# Residue by residue: a nanobody against a DUF3297 family protein

The target is a DUF3297 family protein from a Betaproteobacteria bacterium, and the binder is a nanobody. Residue numbers simply count along each chain, so the nanobody numbers are not a standard antibody scheme.

Target: MTEPTEKPALPDHLSADPRSPHHHPAIFEHDIGIRLNDKERNDVEEYCISEGWVKVPVGNSRDRKGNPLTIKLKGKVEAYYR

Starting nanobody: QVQLQESGGGLVQAGGSLRLSCAASGSSFRIGNMGWYRQAPGKQRELVAAILDGGETHYANSVKGRFTISRDNAANTVYLQMNSLKPEDTAVYYCNVDVRLRGLGHEDYWGQGTQVTVSS

Modelled complex:
Amino acid sequence: MTEPTEKPALPDHLSADPRSPHHHPAIFEHDIGIRLNDKERNDVEEYCISEGWVKVPVGNSRDRKGNPLTIKLKGKVEAYYR
Amino acid sequence: QVQLQESGGGLVQAGGSLRLSCAASGSSFRIGNMGWYRQAPGKQRELVAAILDGGETHYANSVKGRFTISRDNAANTVYLQMNSLKPEDTAVYYCNVDVRLRGLGHEDYWGQGTQVTVSS
Repeated sequence: MTEPTEKPALPDHLSADPRSPHHHPAIFEHDIGIRLNDKERNDVEEYCISEGWVKVPVGNSRDRKGNPLTIKLKGKVEAYYR
Repeated sequence: QVQLQESGGGLVQAGGSLRLSCAASGSSFRIGNMGWYRQAPGKQRELVAAILDGGETHYANSVKGRFTISRDNAANTVYLQMNSLKPEDTAVYYCNVDVRLRGLGHEDYWGQGTQVTVSS
């Protein structure tokens, strides 16, 4: 379980929104993958492993903060470095 | 460096059908969500249909039951089957493709548009 410090452990909760408290810039220097129910998804904007959900965008509509409007999909979530 | 090639537009009589295609090409990219938008003269661009990476679909109310979006992930291609076309469907149709960057980042790409004209 000892990984190099330049590739931080993937957190339980991660967001692509740089204003989110769950945003971690060091992680985004690397390529990561997300699976929902054992299937790769390339549309994840935010995940939480312990709560078992991902947020994915629907179209290119935006909320009042300028972020994509998303829907929450529930299931088994895995995150990994590619 | 993603390039989108739309095809399938044209002139059709009301009640007819058309099938639009949009193929994405390039190197080292992963496609997330794909969709079709349209813009009629003097109107804002509107979402017609979207298909998510997991296959979930969403439609504008004006096209539900008449249009079907689908995708072929092996070919990086999205399709729009347009049935029971009405003159109100006349517009330029744009393909939109969401490409995943590092982390959870993404970049949207747009096709150049294909004209659909429905005459009565």

Structures and outcomes here are computed, not measured: each effect was read by comparing how a structure prediction model scored the interface before and after a change.

## CDR3 opposite E45 and the E29–D31 stretch

First mutant, D98N: the binder was likely tighter than the reference, which at this point was the starting nanobody. D98 sits in CDR3, and its negative charge lay close to the target's E45, also negative. N98 made only light contact with the target's P57, so the benefit probably came from removing a repulsion rather than from building a new contact. Nearby, the binder's R102 also came to rest against the target's E29. D98N was carried forward as the new reference.

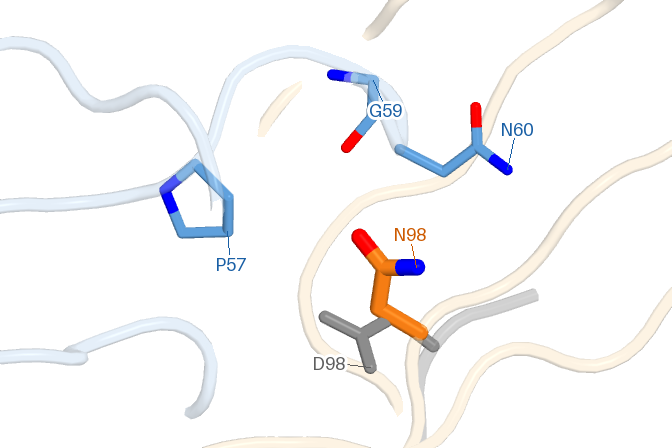
Close-up of D98N, with the old side chain in gray, the new one in orange and target residues P57, G59 and N60 in blue. These views use one predicted model apiece and draw its polar contacts as dashes; the text goes by what most predictions agree on, which may be fewer bonds.

The R102S change was predicted to hurt binding. In the reference, the side chain of R102, in CDR3, hydrogen-bonded to the backbone of the target's E29 and lay against E29 and H30. S102 kept only glancing contact with F28, H30 and D31, and the binder's L104 lost its contact with the target's S15. Serine is probably too short to replace what the arginine covered. The reference stayed as it was.

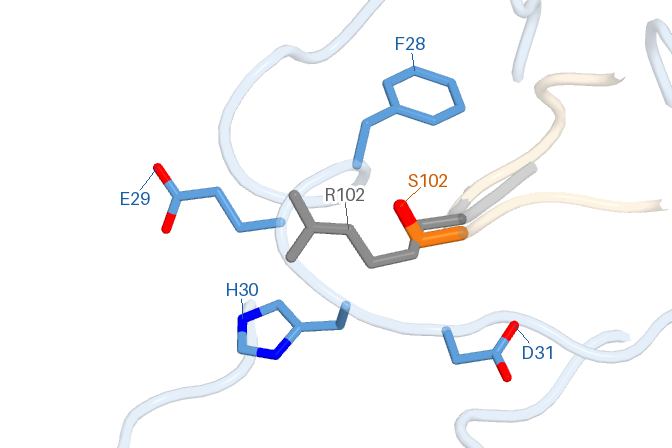
Close-up of R102S beside target residues F28, E29, H30 and D31.

Let's talk about R102D. It was predicted to hurt binding to the target. The hydrogen bond to E29's backbone and the contact with E29 and H30 went away again, and D102 ended up near the target's D31. Two negative charges side by side are a likely reason for the loss. The binder's R100 did form a salt bridge with the target's E45 in this mutant, but that did not rescue the prediction. The reference was kept.

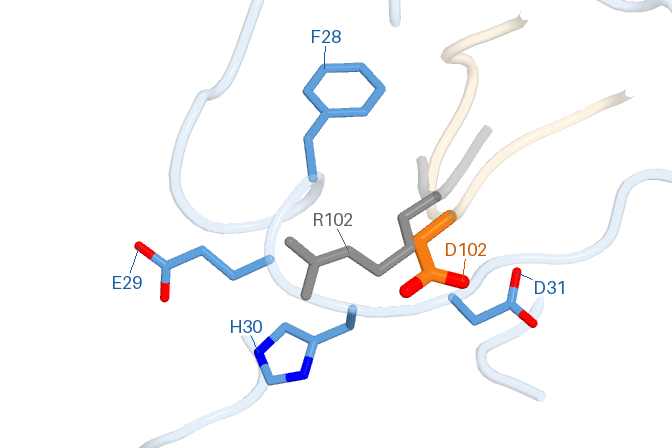
Close-up of R102D beside target residues F28, E29, H30 and D31.

## CDR2 and CDR3 around N42 and D43

Under D53E, R100S and G103V together, the interface with the target was predicted to become much weaker. D53, in CDR2, used its side chain to hydrogen-bond to the backbone of the target's N42, and its own backbone to bond to D43, despite the like charge of D43 nearby. R100, in CDR3, lay against N42, and G103 shared a backbone-to-backbone hydrogen bond with H30. The model gave no trustworthy placement for the mutant, so its new contacts can't be read, and the three replacements can't be told apart. The reference was unchanged.

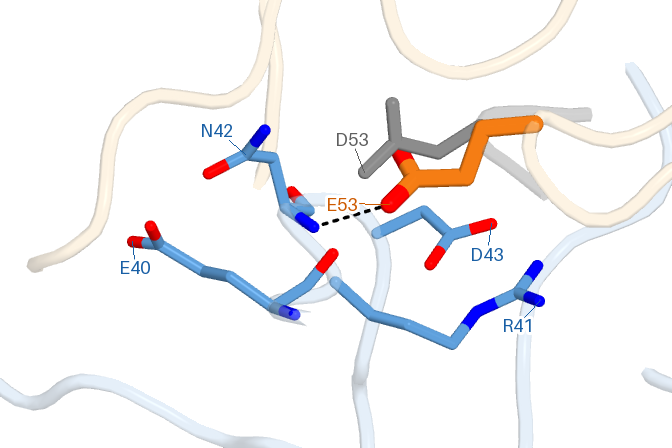
Close-up of D53E beside target residues E40, R41, N42 and D43.

The D53T, L104K and D108Y variant's grip on the target was predicted to be far looser than before. L104, in CDR3, was the binder's greasy anchor, resting on the target's L14, S15, A16, F28, I34 and E45. D53 held N42 and D43 as before, while D108, late in CDR3, only grazed N60. Putting a charged lysine against that largely nonpolar patch is a plausible part of the problem. Still, the three replacements came together and the mutant had no dependable pose, so none can be singled out. The reference stood.

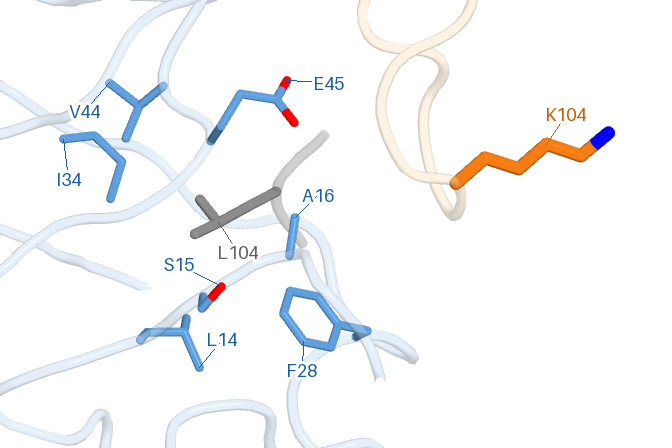
Close-up of L104K, with the variant laid onto the earlier design's pose, beside target residues L14, S15, A16, F28, I34, V44 and E45.

## CDR1 and CDR2 over the R41–D43 loop

In this binder, G32Y was predicted to reduce binding sharply. G32 is in CDR1, where it came only lightly near the target's N42 and D43. This was a single replacement, so the effect belongs to it alone. The model could not place the mutant with confidence, but a bulky tyrosine where there had been no side chain at all may simply not fit against that loop. The reference did not change.

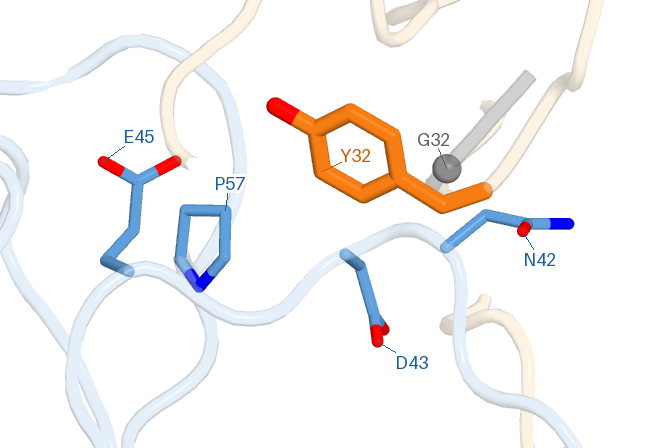
Close-up of G32Y beside target residues N42, D43, E45 and P57.

Next mutant, D53S with G54E and D108L: the binder was likely much looser than the reference. D53 again stood to lose its hydrogen bonds to N42 and D43. Its CDR2 neighbor G54 had only brushed the target's R41, and D108 had only brushed N60. On charge alone, a glutamate near R41 looks reasonable, so the contacts don't explain the size of the drop. No reliable arrangement came out of the model, and the blame can't be divided. The reference remained.

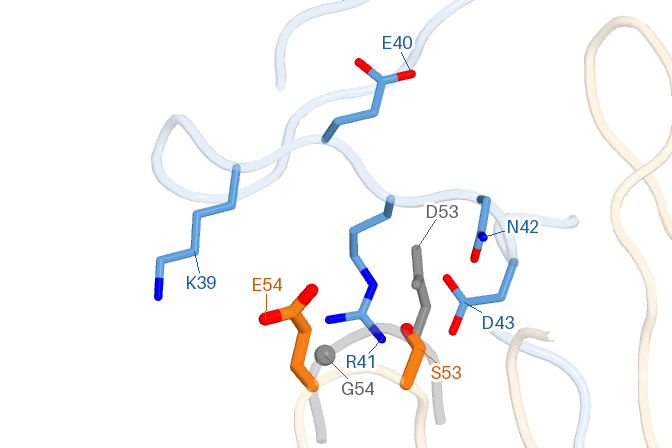
Close-up of D53S and G54E beside target residues K39, E40, R41, N42 and D43.

The combination of L52D, R100Y and L104I was predicted to hurt binding badly. L52, in CDR2, sat lightly over the target's R41, D43, V56, P57, V58 and I71, while R100 touched N42 and L104 filled its nonpolar patch. An aspartate at 52 would put a charge among mostly greasy neighbors, which may have contributed. With three replacements and no settled pose, that remains a guess. The reference was retained.

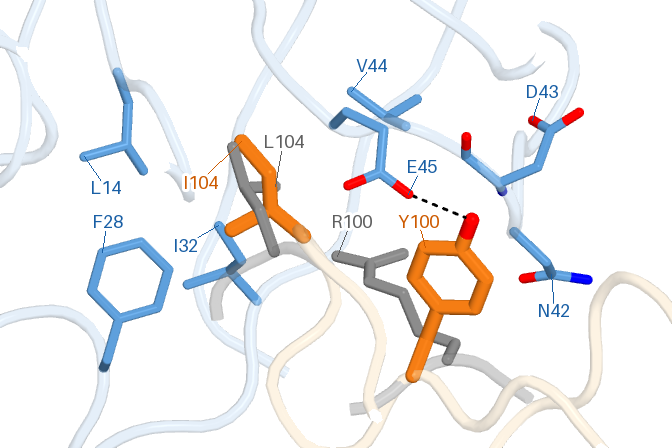
Close-up of L104I and R100Y beside target residues L14, F28, I32, N42, D43, V44 and E45.

Let's talk about G32S. It was predicted to hurt binding to the target by a wide margin. Here the new contacts can be read: S32 rested against N42 and D43, which looks like a gain. Elsewhere, though, D53 lost its backbone hydrogen bond to D43, R102 came off E29, and L104 came off S15. Even a small side chain at 32 seems to take up space that the neighboring contacts need, which also fits the tyrosine result. The reference stayed put.

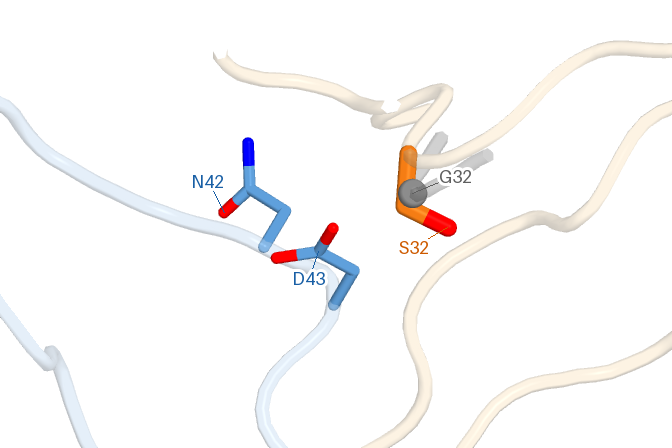
Close-up of G32S beside target residues N42 and D43.

Under R30Q, G32R and L52F, the interface with the target was predicted to become much weaker. R30, in CDR1, formed a salt bridge with the target's D31 and lay against N42 and R82, though R82 brought a like charge close. Glutamine can't form that salt bridge, and G32R put another large side chain at a position that had already responded poorly to two others. The modelled pose wasn't dependable, so the share of each replacement, L52F included, stays unknown. The reference was not replaced.

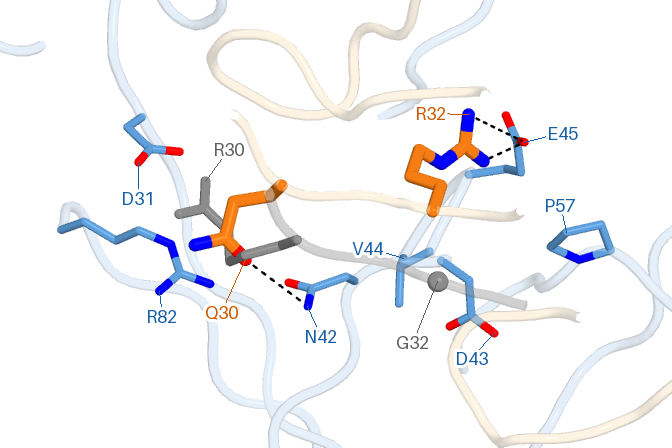
Close-up of R30Q and G32R beside target residues D31, N42, D43, V44, E45, P57 and R82.

## CDR3 from N42 to N60, with CDR2 alongside

The R100F variant's grip on the target was predicted to be looser than before. That may surprise, because F100 touched more of the target than R100 did: N42, D43, V44 and P57, rather than N42 alone. The binder's G105 also gained a backbone-to-backbone hydrogen bond with V44, while G103 lost its own with H30. The likeliest reason is that phenylalanine gives up arginine's positive charge next to the acidic D43 and E45. The reference held.

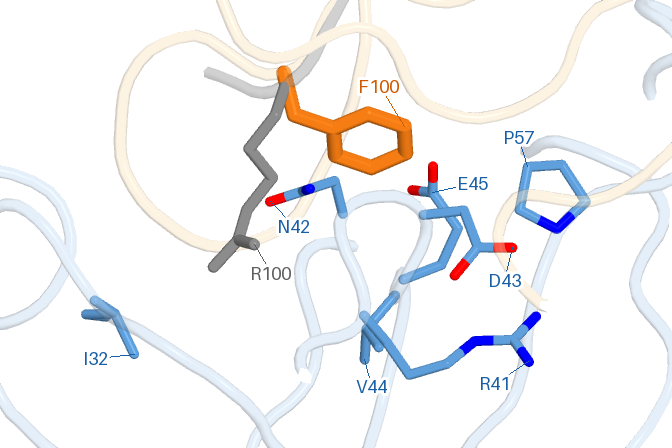
Close-up of R100F beside target residues I32, R41, N42, D43, V44, E45 and P57.

In this binder, R102L was predicted to boost binding. The arginine's hydrogen bond to E29's backbone disappeared, but L102 lay against E29, H30 and D31, one residue more than before. Compared with the serine and aspartate tried here earlier, leucine is both large and uncharged, so it probably covers this stretch without needing a polar partner. R102L was carried forward, giving a new reference.

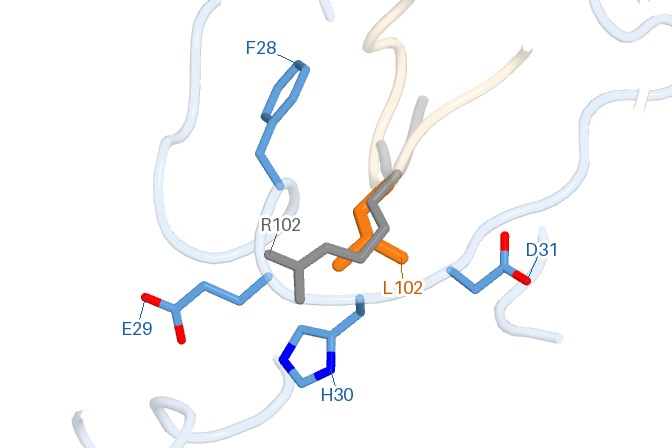
Close-up of R102L beside target residues F28, E29, H30 and D31.

Mutant L52F, H106R and D108S: the binder was likely tighter than the reference. In CDR2, F52 spread over V56, P57, V58 and I71, where L52 had rested mainly on I71. In CDR3, H106 had only grazed the target's E45. R106 formed a salt bridge with E45, lay against E45 and P57, and hydrogen-bonded to N60 and to the backbone of G59, despite the like charge of R62 nearby. S108 hydrogen-bonded to N60, which D108 had merely brushed. The binder's N33 and Y37 also picked up hydrogen bonds, to G59's backbone and to S61. An arginine facing an acidic E45 is a sensible source of gain, but the three arrived together. All three were carried forward in the new reference.

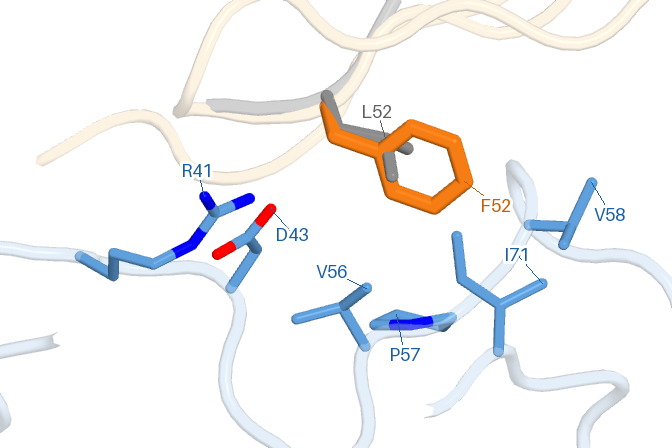
Close-up of L52F beside target residues R41, D43, V56, P57, V58 and I71.

## The CDR3 tip near F28 and H30

The G103S change was predicted to hurt binding. G103 had been joined to the target's H30, backbone to backbone. S103 swapped that for a side-chain hydrogen bond to the backbone of F28. Its neighbors paid for it: L102 came off E29 and H30, and L104 came off L14. The added side chain probably disturbed how the two leucines sat. The reference was unchanged.

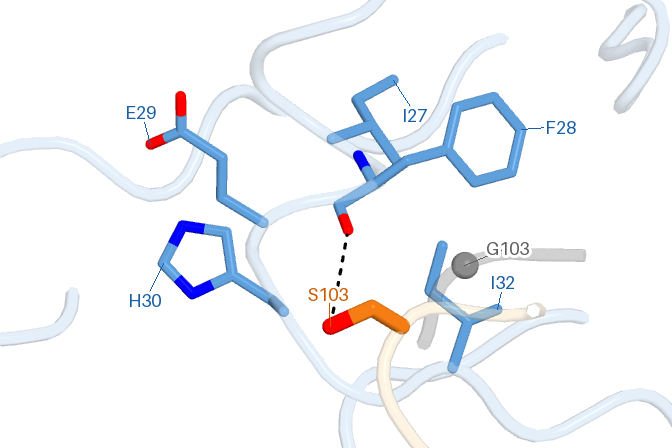
Close-up of G103S beside target residues I27, F28, E29, H30 and I32.

Let's talk about L102I, L104I and G105N. Together they were predicted to hurt binding to the target. I102 kept only D31 out of E29, H30 and D31, and I104 kept only F28 out of L14, F28, I32, I34 and E45. N105 had no steady contact, where G105 had lightly met F28. R106 also lost its contact with P57 and its hydrogen bond to N60, while E56 gained contact with L73. Isoleucine is as greasy as leucine, so shape rather than polarity may be what mattered, though G105N clouds the picture. The reference stayed.

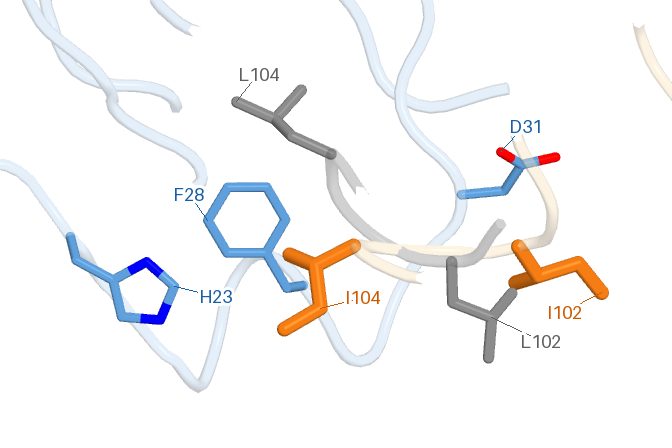
Close-up of L104I and L102I, with the old binder laid onto the new pose, beside target residues H23, F28 and D31.

Under G105H, the interface with the target was predicted to become neither stronger nor weaker. H105 gained contact with A16 and F28, where the glycine had only grazed F28. In exchange, L102 came off E29 and L104 came off I32. The new contacts and the lost ones probably offset each other. With no predicted gain, the reference was kept.

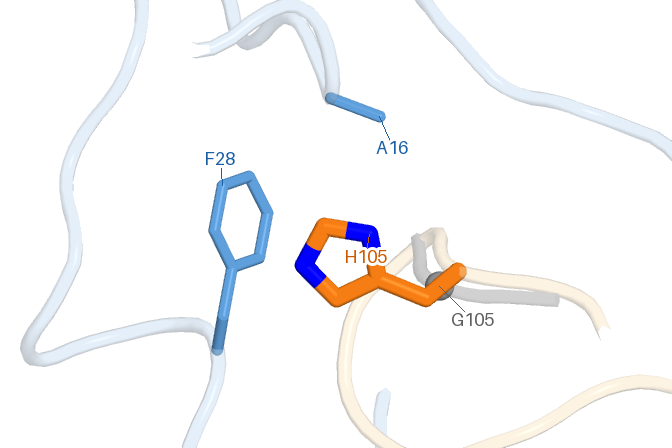
Close-up of G105H beside target residues A16 and F28.

## CDR1 and CDR2, from D31 across to I71

The R30I variant's grip on the target was predicted to be no tighter or looser than before. I30 kept contact with N42 but lost R30's salt bridge with D31 and its contact with R82. The binder's R100 then formed a salt bridge with D31 itself, giving up its hydrogen bonds to the backbones of N42 and V44. That second arginine probably made up for the first. The reference remained in place.

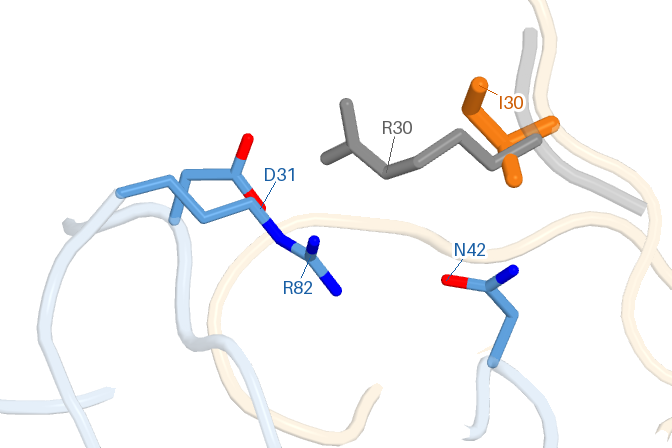
Close-up of R30I beside target residues D31, N42 and R82.

In this binder, F52L was not predicted to alter binding. It put back the original CDR2 leucine while keeping R106 and S108. L52 rested on I71 alone, without the phenylalanine's reach to V56, P57 and V58. Both side chains are nonpolar, which may be enough here. The earlier three-part gain therefore doesn't seem to depend on F52. The reference kept its phenylalanine.

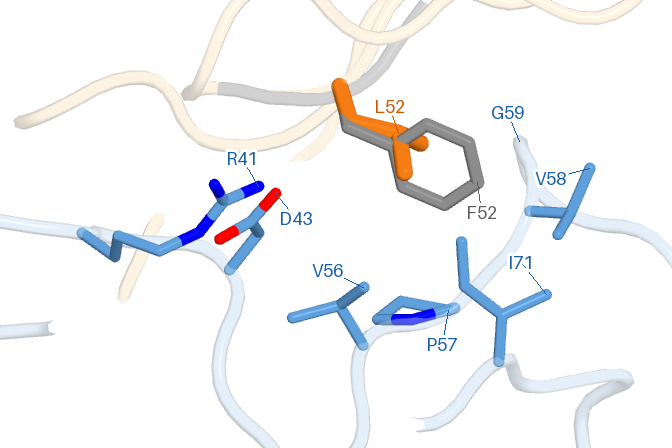
Close-up of F52L beside target residues R41, D43, V56, P57, V58, G59 and I71.

Mutant G32F, N33D and L102R: the binder was likely much looser than the reference. G32F filled the CDR1 glycine position once more. N33D altered a side chain that had hydrogen-bonded to the backbones of P57 and G59, and L102R undid the leucine lying over E29, H30 and D31. No confident placement emerged, so the damage can't be split among them, though a large side chain at 32 is a reasonable suspect. The reference was left standing.

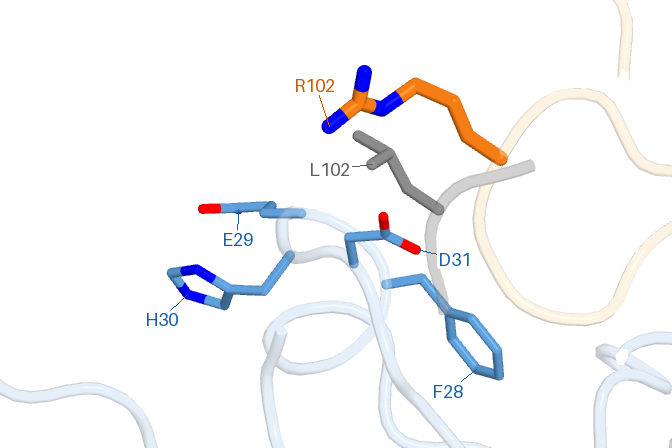
Close-up of L102R beside target residues F28, E29, H30 and D31.

## The assembled interface

The best design overall was therefore the last reference, carrying L52F, D98N, R102L, H106R and D108S. It was predicted to bind far more tightly than the starting nanobody, and its modelled interface was a confident one.

Final nanobody: QVQLQESGGGLVQAGGSLRLSCAASGSSFRIGNMGWYRQAPGKQRELVAAIFDGGETHYANSVKGRFTISRDNAANTVYLQMNSLKPEDTAVYYCNVNVRLLGLGRESYWGQGTQVTVSS

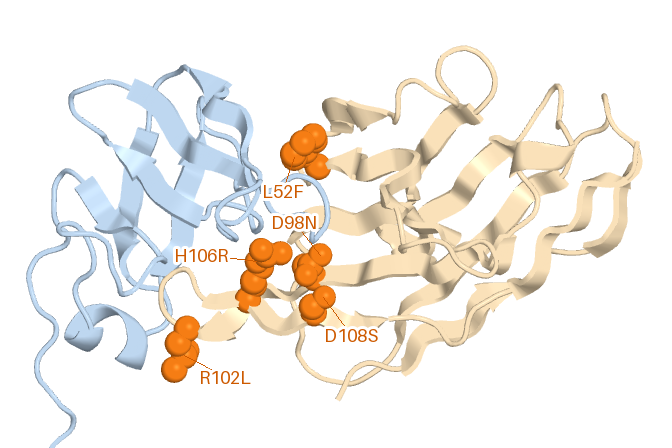
The whole final complex, with the target in pale blue, the binder in pale orange and the side chains that differ from the start as orange spheres.

## What this target wants from a binder

The predictions favor a large, nonpolar, uncharged side chain at 102, over the target's E29–D31 stretch. Leucine did better than arginine, while serine and aspartate did worse than arginine. Leucine at 104 looks like the anchor on L14, F28, I32 and I34, although lysine and isoleucine were only tried there alongside other replacements.

Near the acidic D43 and E45, positive charge is favored and negative charge is best avoided. R100 did better than phenylalanine, and D98 was better as asparagine. R106 makes a convincing partner for E45, and S108 for N60, but the model never separated their contributions. At 52, leucine and phenylalanine were equivalent in the finished design.

Glycine is favored at 32, where every side chain tried, alone or in company, went with a large predicted loss. It is also favored at 103, where serine alone did worse. Position 105 is more forgiving, since histidine made no difference. R30 seems replaceable, at least by isoleucine.

D53 is worth keeping for its hydrogen bonds to N42 and D43, but that advice is softer, because it was only ever changed in groups. The same goes for N33, which reaches the backbones of P57 and G59.